Mutating a minibinder against a YchJ-like protein from Geothermobacter

The target is a YchJ-like middle NTF2-like domain-containing protein from Geothermobacter, possibly just one domain of it.

Target sequence: MKVQPMIAADPETLVRQRVEAFRRRDFGFIYDSYHPEALFRQQFPDRDGYLRYAKEEIASQMRIERFRILKARQRQERAEVIFHQLLMTASGAQESFEMALLERIGGRWLYLGSQRMDRAMFQGRPEELGFADFETAPERIFF

Starting minibinder, 81 residues: SDSEILLSFLKYFFSFFPFSDAAKELLVELAEASDEDFRKVYEENKELVEENSKNPTFSTLLGNVMRFHGVSAEELERLSR

Co-folded model of the target and the binder:
Amino acid sequence: MKVQPMIAADPETLVRQRVEAFRRRDFGFIYDSYHPEALFRQQFPDRDGYLRYAKEEIASQMRIERFRILKARQRQERAEVIFHQLLMTASGAQESFEMALLERIGGRWLYLGSQRMDRAMFQGRPEELGFADFETAPERIFF
Amino acid sequence: SDSEILLSFLKYFFSFFPFSDAAKELLVELAEASDEDFRKVYEENKELVEENSKNPTFSTLLGNVMRFHGVSAEELERLSR
């Protein structure tokens, strides 16, 4: 019997829970993990609409092949989590670094979105990547 | 909301899902149009819209662009005629 997951008490736990939810195609968890003011909700304002789209398109055309968290930091109610990810997509393999942006509301960490950097844009080992490297990242992901 | 946010959303999806260059350019043009010009741009490109309407991801992104401009699903059906 699995222990039921607690509401994520820390930002890294939420990021890991989202990756596991993507892998098991639990798009309800993904939708509900978003901060109420996340820009994701502007793009997918209807929960059933998102779940239908995700089951039809995301589940069949995207897979998280590799994932690891590199580092995280928290300042008050805001957190940033840098992770390294290999996605297998309809357009091919996509290796990237992302910095997830999270905010805590009522003791719960919620997902705002992320910034993404293609692996090829960073000339160091993944362990050398820092938060400042995302200040110059060319792509911002709002969901 | 700001069209820059919508454009970032579109470009994110362009990196993961296959689209023709024409389809990507159309979605960007529609997103960048003013609310007043949206319908004109849509009508000028109606054949390309119809060509891509069977792609569920294109239809989802187009729906986002239309919602950005305040276009309802009922109005979309009317424009598709």

The site includes target Leu39, Gln43, Tyr53, Glu57 and Gln61 in helices, Met62, Leu87 and Arg116 in strands, and Phe44, Ala90, Ile141 and Phe143 in loops. The binder meets it with helix 1, the following loop and helix 4. All structures and binding effects described here are computed, not measured in a laboratory.

Each variant is made from, and compared with, the best design so far, called the template. Mutations and residues belong to the binder unless identified as the target's.

1. Would Phe17Lys be expected to compromise the binder's hold on the target? Prediction: Yes, the hold likely weakens. Phe17, in the loop after helix 1, rests against target Gln61 and Met62, whereas the lysine variant cannot be placed reliably. A flexible, charged side chain is probably a poor substitute for a nonpolar ring beside methionine.

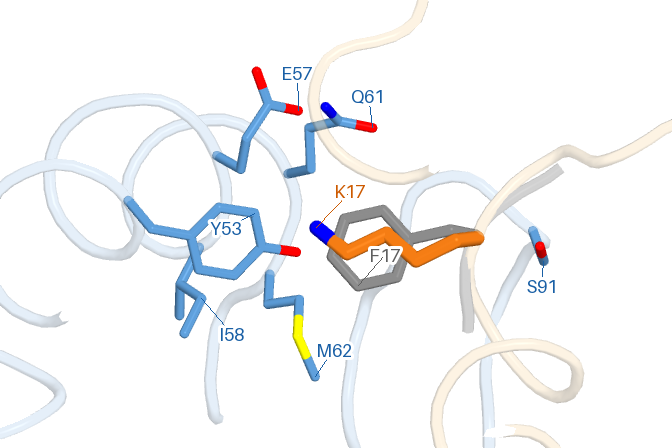
Phe17Lys is overlaid on the template's pose near target Gln61 and Met62, with the old side chain gray, the new one orange and target residues blue. Dashes in these pictures mark polar contacts in a single prediction; only those that persist from model to model count as bonds in the text.

2. Is predicted binding preserved, improved, or reduced following Thr60Val? Prediction: Improved, and this variant becomes the template. In helix 4, Thr60 touches target Tyr53, while valine meets target Phe44 as well. Exchanging a hydroxyl for a methyl keeps the shape and plausibly suits these aromatic rings better, even though Thr57 loses its hydrogen bond to target Glu57.

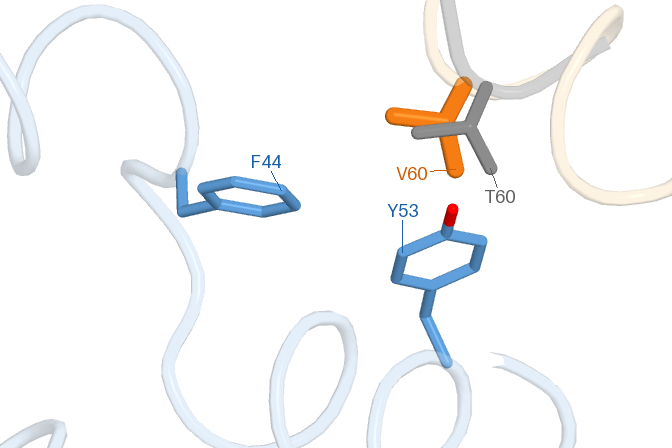
Thr60Val is shown beside target Phe44 and Tyr53.

3. Should Ile5Val/Phe13Leu be expected to gain binding? Prediction: Yes, by a large margin, and both helix 1 mutations are carried forward. Val5 keeps isoleucine's contact with target Leu39 and adds target Phe143. Phe13 lies against target Phe44 and Tyr53, but leucine only grazes the tyrosine. Ser8 gains contact with target Ile141 and Phe143, and Pro18 with target Ala90, while Phe16 leaves target Thr89 and Gln94. Smaller side chains may let the helix settle better, though neither mutation can be credited alone.

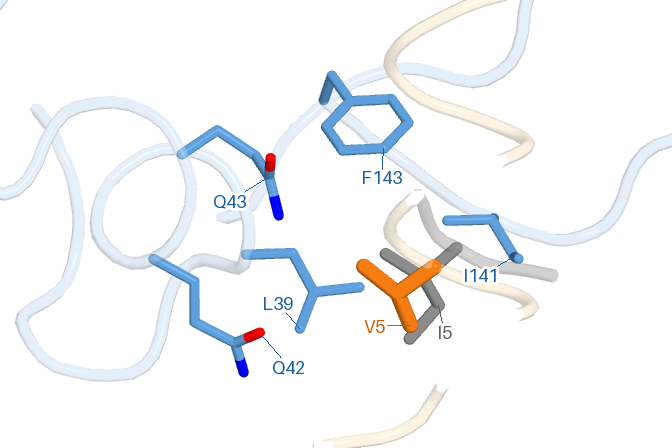
Ile5Val is shown with target Leu39, Ile141 and Phe143.

4. Does Val60Lys/Arg67Tyr improve predicted binding? Prediction: No, it makes binding much worse, leaving no dependable bound arrangement. Lysine puts a charge where Val60 meets target Phe44 and Tyr53. Further along helix 4, tyrosine replaces an arginine that lies against target Pro45 and hydrogen-bonds to the backbone of target Gln42 and Gln43. Either change could be responsible.

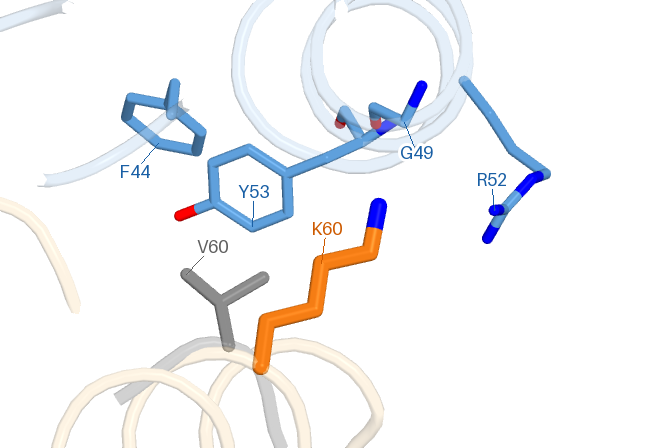
Val60Lys is overlaid on the template's pose near target Phe44 and Tyr53.

5. Would Ser1Pro/Phe17Tyr be expected to loosen the binder's hold? Prediction: Yes, severely. Ser1, at the start of the chain, has no consistent partner, but Phe17 sits against target Glu57, Gln61 and Met62. The variant's position on the target is uncertain. Tyrosine's added hydroxyl is the likelier cause because it falls within the interface, although this pair cannot establish that.

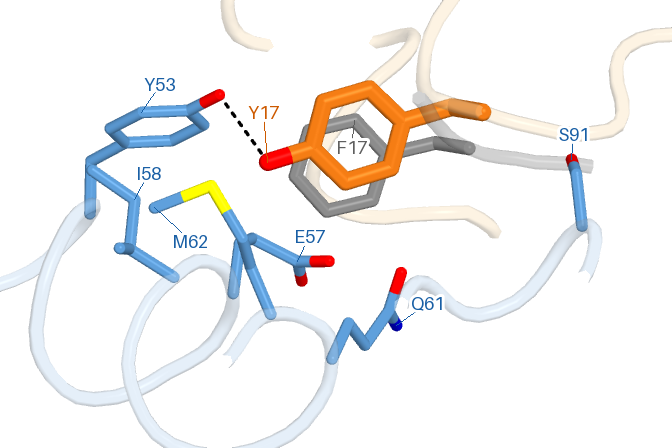
Phe17Tyr is shown with target Glu57, Gln61 and Met62.

6. Is modelled binding preserved, improved, or reduced following Leu6Tyr/Phe17Leu/Val60Leu? Prediction: Greatly reduced, with no convincing placement of the binder. In the template, Leu6 of helix 1 brushes target Gln43, Phe17 covers the patch around target Met62, and Val60 meets target Phe44 and Tyr53. Lost aromatic surface at position 17 or added bulk at 6 or 60 could each spoil the fit.

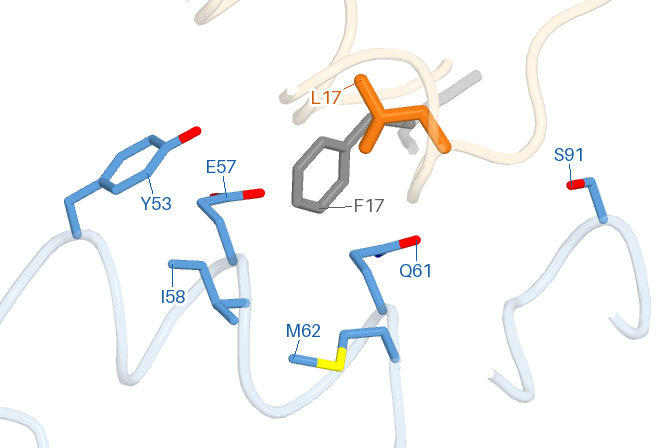
Phe17Leu is shown with target Glu57, Gln61 and Met62.

7. Should Glu4Ile/Leu6Met be considered a predicted gain-of-binding variant? Prediction: No, it loses binding heavily. Early in helix 1, Glu4 contacts target Ile141 and Leu6 just reaches target Gln43. The variant has no trustworthy bound structure, and these modest contacts do not explain so large a loss.

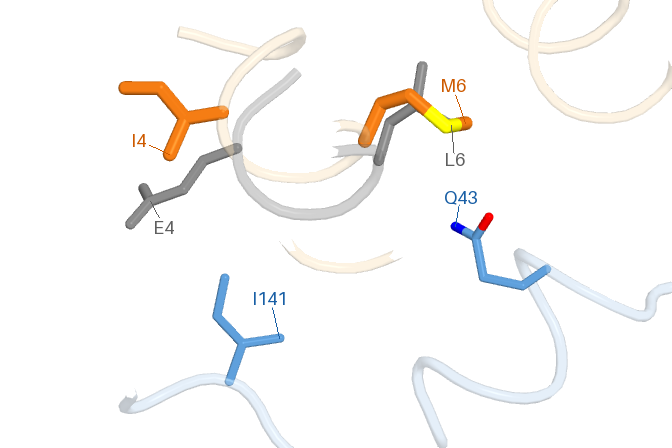
Glu4Ile/Leu6Met is overlaid on the template's pose near target Gln43 and Ile141.

8. Does Phe16Asn/Thr57Ile/Arg67Thr improve computed binding? Prediction: No, binding is far worse, and the binder finds no clear position. Small, polar asparagine replaces the helix 1 ring that nestles among target Met62, Leu87 and Arg116. In helix 4, isoleucine lacks Thr57's hydroxyl for hydrogen bonding to target Tyr53, and threonine lacks Arg67's reach to the target backbone. Their individual costs cannot be separated.

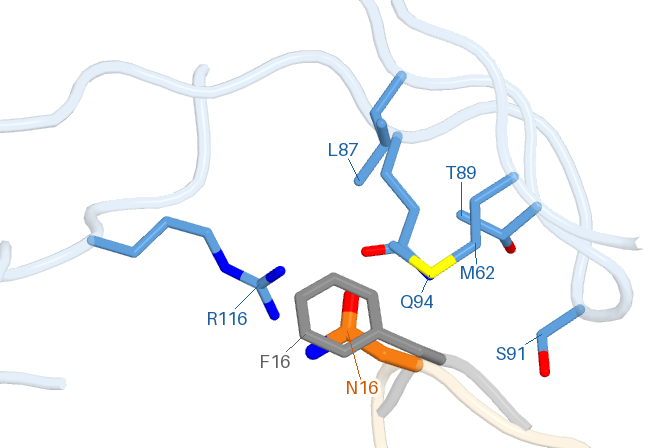
Phe16Asn is overlaid on the template's pose near target Met62, Leu87 and Arg116.

9. Would Phe9Thr/Leu13Val likely compromise the modelled hold? Prediction: Yes, it probably weakens. Phe9, in helix 1, contacts target Gln43, Phe44 and Phe143. Threonine instead lies along target Ile141, Phe142 and Phe143, hydrogen-bonding to the backbone of target Phe142. Position 13 trades its light touch on target Tyr53 for target Phe143, Val5 moves toward target residues 140 to 142, and Ser8 loses its packing. The new contacts apparently do not make up for the old ones.

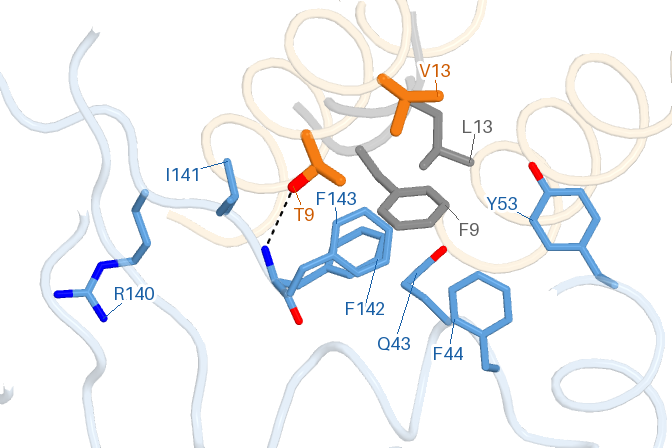
Phe9Thr/Leu13Val is shown with target Phe44, Tyr53, Phe142 and Phe143.

10. Is predicted binding preserved, improved, or reduced following Lys11Asn/Val60Phe/Arg67Trp? Prediction: Sharply reduced, and no reliable complex emerges. Lys11, in helix 1, only skims target Glu139, whereas Val60 fits against target Phe44 and Tyr53, and Arg67 bonds to the backbone of target Gln42 and Gln43. Large rings may crowd this face of helix 4, but no mutation is isolated.

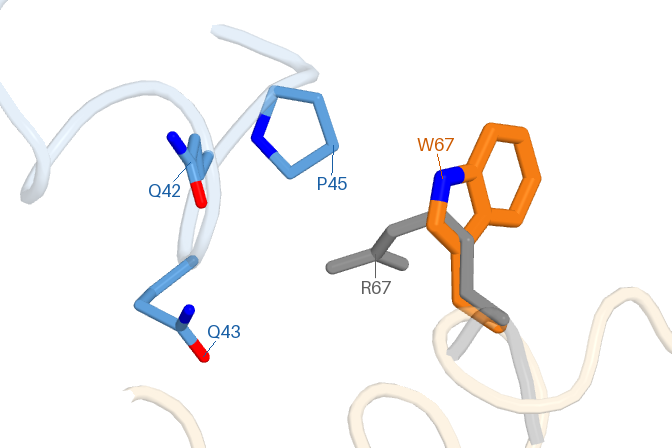
Arg67Trp is overlaid on the template's pose near target Gln42, Gln43 and Pro45.

11. Should Lys11Arg/Pro18Ser/Asn64Leu be expected to gain binding? Prediction: No, it suffers a large loss, and its placement is doubtful. Arginine keeps the positive charge near target Glu139. Serine, however, may loosen the loop where Pro18 meets target Ala90, and leucine cannot reproduce the side-chain hydrogen bonding of Asn64, in helix 4, to target Gln43. These latter changes seem the likelier causes.

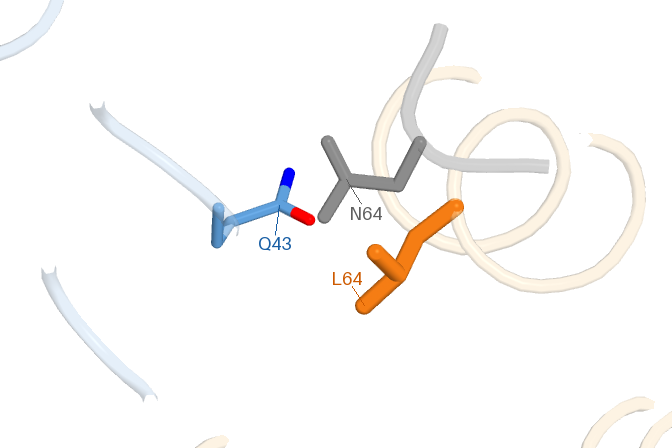
Asn64Leu is shown beside target Gln43.

12. Does Phe17Tyr alone improve modelled binding? Prediction: No, it makes binding much worse. The ring's contacts with target Glu57, Gln61 and Met62 give way to an unresolved arrangement, so this mutation is enough to account for variant 5. The only addition is a hydroxyl, which may lack room or be buried without a hydrogen-bond partner.

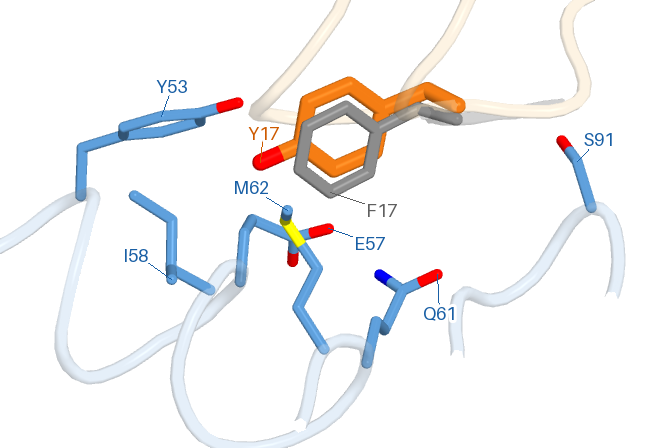
Phe17Tyr is overlaid on the template's pose near target Glu57, Gln61 and Met62.

13. Would Ser8Asn be expected to compromise the binder's hold? Prediction: Unlikely; the hold stays about the same, and the template is kept. Ser8, in helix 1, touches target Ile141 and Phe143 and hydrogen-bonds to target Glu139. Asparagine retains the packing without that bond, suggesting that the bond contributes little.

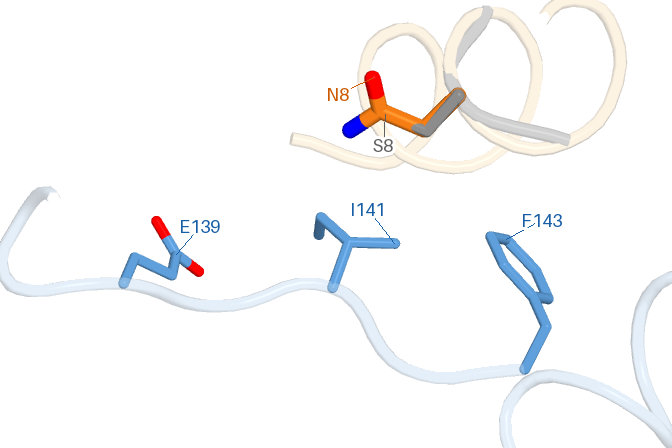
Ser8Asn is shown with target Glu139, Ile141 and Phe143.

14. Is computed binding preserved, improved, or reduced following Phe16Leu/Ser59Thr? Prediction: Reduced. Phe16 spans target Met62, Leu87 and Arg116, but leucine reaches only the methionine. Val5 and Ser8 also lose target Phe143, and Ser8 loses target Ile141. Position 59, in helix 4, has no lasting contact before or after, so the missing ring is the more plausible cause.

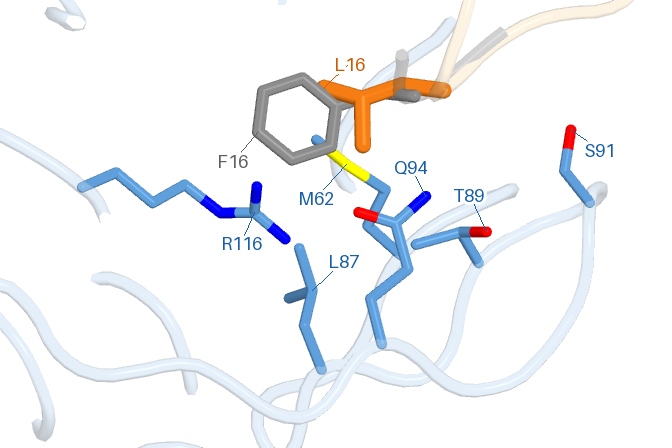
Phe16Leu is shown with target Met62, Leu87 and Arg116.

15. Should Phe9Asn/Asn64Ser be considered a predicted gain-of-binding variant? Prediction: No, it loses a great deal, and the binder shifts on the target. Asn9 gives up phenylalanine's packing against target Phe44 and Phe143, instead hydrogen-bonding to target Gln43 and the backbone of target Phe142. Ser64 still touches target Gln43 but lacks asparagine's hydrogen bonds, and Val5 and Ser8 slip off target Phe143. As in variant 9, polar contacts seem a poor exchange for the ring, though Asn64Ser may share the blame.

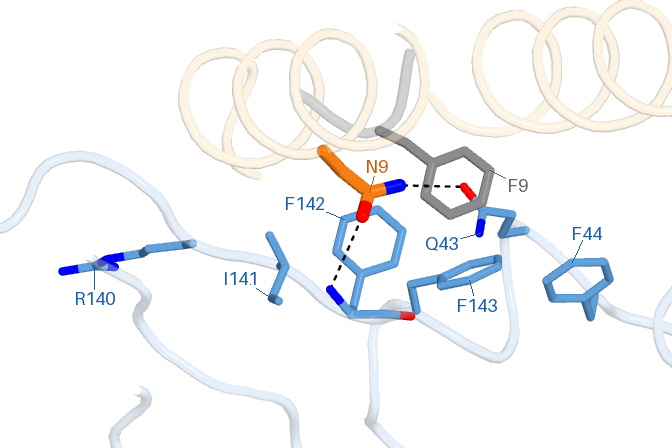
Phe9Asn is shown with target Gln43, Phe44, Phe142 and Phe143.

16. Does Val5Ala improve predicted binding? Prediction: No, it makes binding worse. Valine bridges target Leu39 and Phe143, while alanine touches only the leucine. Ser8 loses target Phe143 and Pro18 loses target Ala90, although Phe16 regains target Thr89 and Gln94. A lone methyl appears too small to fill this nonpolar patch.

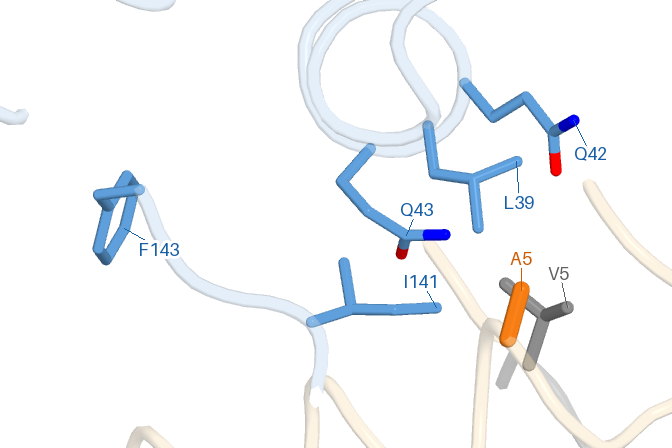
Val5Ala is shown with target Leu39 and Phe143.

17. Would Asp2Gln/Lys11Glu/Met66Ser be expected to loosen the binder's hold? Prediction: Unlikely; the hold probably tightens, and this variant becomes the template. In helix 1, Gln2 lightly touches target Gln42 where aspartate has no regular partner, and Glu11 drops lysine's faint contact with target Glu139. Position 66, in helix 4, stays off the interface, while Arg67 loses its hydrogen bond to the backbone of target Gln43. These contacts do not explain the gain.

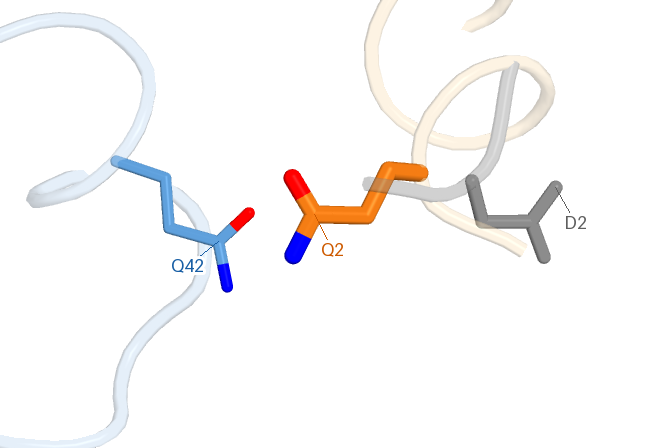
Asp2Gln is shown beside target Gln42.

18. Is predicted binding preserved, improved, or reduced following Ser8Asn/Val28Ile/Val65Thr? Prediction: Preserved, and the template is unchanged. Asn8 lies against target Ile141 and Phe143 as serine does. Positions 28 in helix 2 and 65 in helix 4 make no persistent target contact in either form. Glu4 picks up target Ile141 and Arg67 recovers its bond to the backbone of target Gln43, without evident benefit.

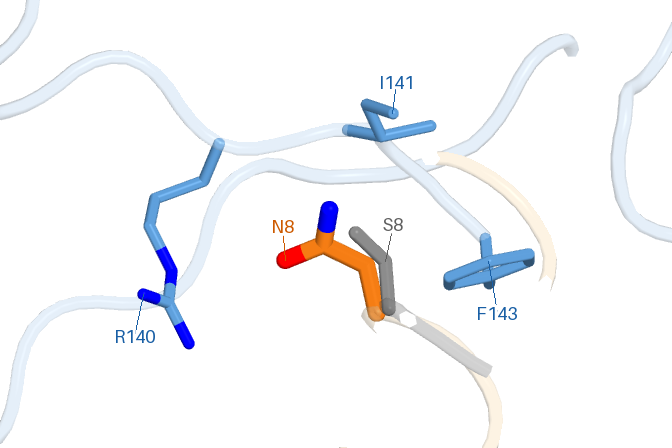
Ser8Asn is shown with target Arg140, Ile141 and Phe143.

The best design overall is variant 17, which is predicted to bind far better than the starting minibinder and carries Asp2Gln/Ile5Val/Lys11Glu/Phe13Leu/Thr60Val/Met66Ser.

Final sequence: SQSEVLLSFLEYLFSFFPFSDAAKELLVELAEASDEDFRKVYEENKELVEENSKNPTFSVLLGNVSRFHGVSAEELERLSR

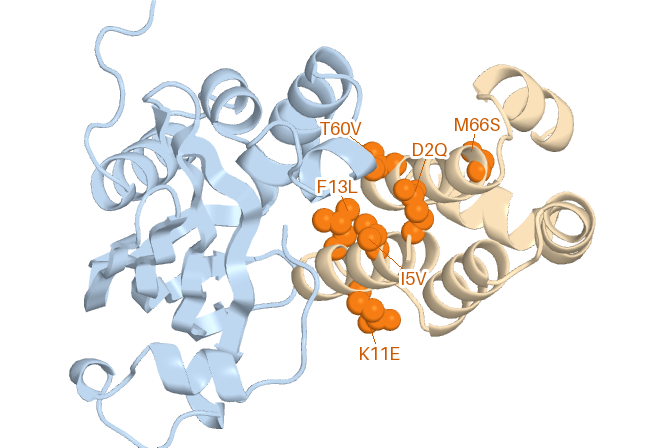
The final complex has the target in pale blue, the binder in pale orange and the side chains that differ from the start as orange spheres.

Against this target, the predictions favor phenylalanine at binder positions 9, 16 and 17. Phe9 meets target Phe44 and Phe143, Phe16 meets target Met62, Leu87 and Arg116, and Phe17 meets target Glu57 and Met62. The evidence is cleanest at position 17, where lysine and tyrosine each reduce predicted binding alone. Compact nonpolar side chains are favored around these rings: valine at 5 against target Leu39 and Phe143, valine at 60 against target Phe44 and Tyr53, and leucine at 13, whose benefit is seen only together with Val5.

The modelled interface also keeps Tyr12 against target Phe143 and Pro18 against target Ala90, with hydrogen bonds from Ser15 to target Gln94 and Arg116, Thr57 to target Tyr53, and Asn64 to target Gln43. Position 8 accepts serine or asparagine. The predictions argue against replacing Phe17 or trimming Val5 to alanine. On the weaker evidence of combined mutations, they also discourage smaller or polar residues at 9 and 16, bulk or charge at 60, loss of hydrogen bonding at 64, and the replacements tried at 4, 6, 18 and 67.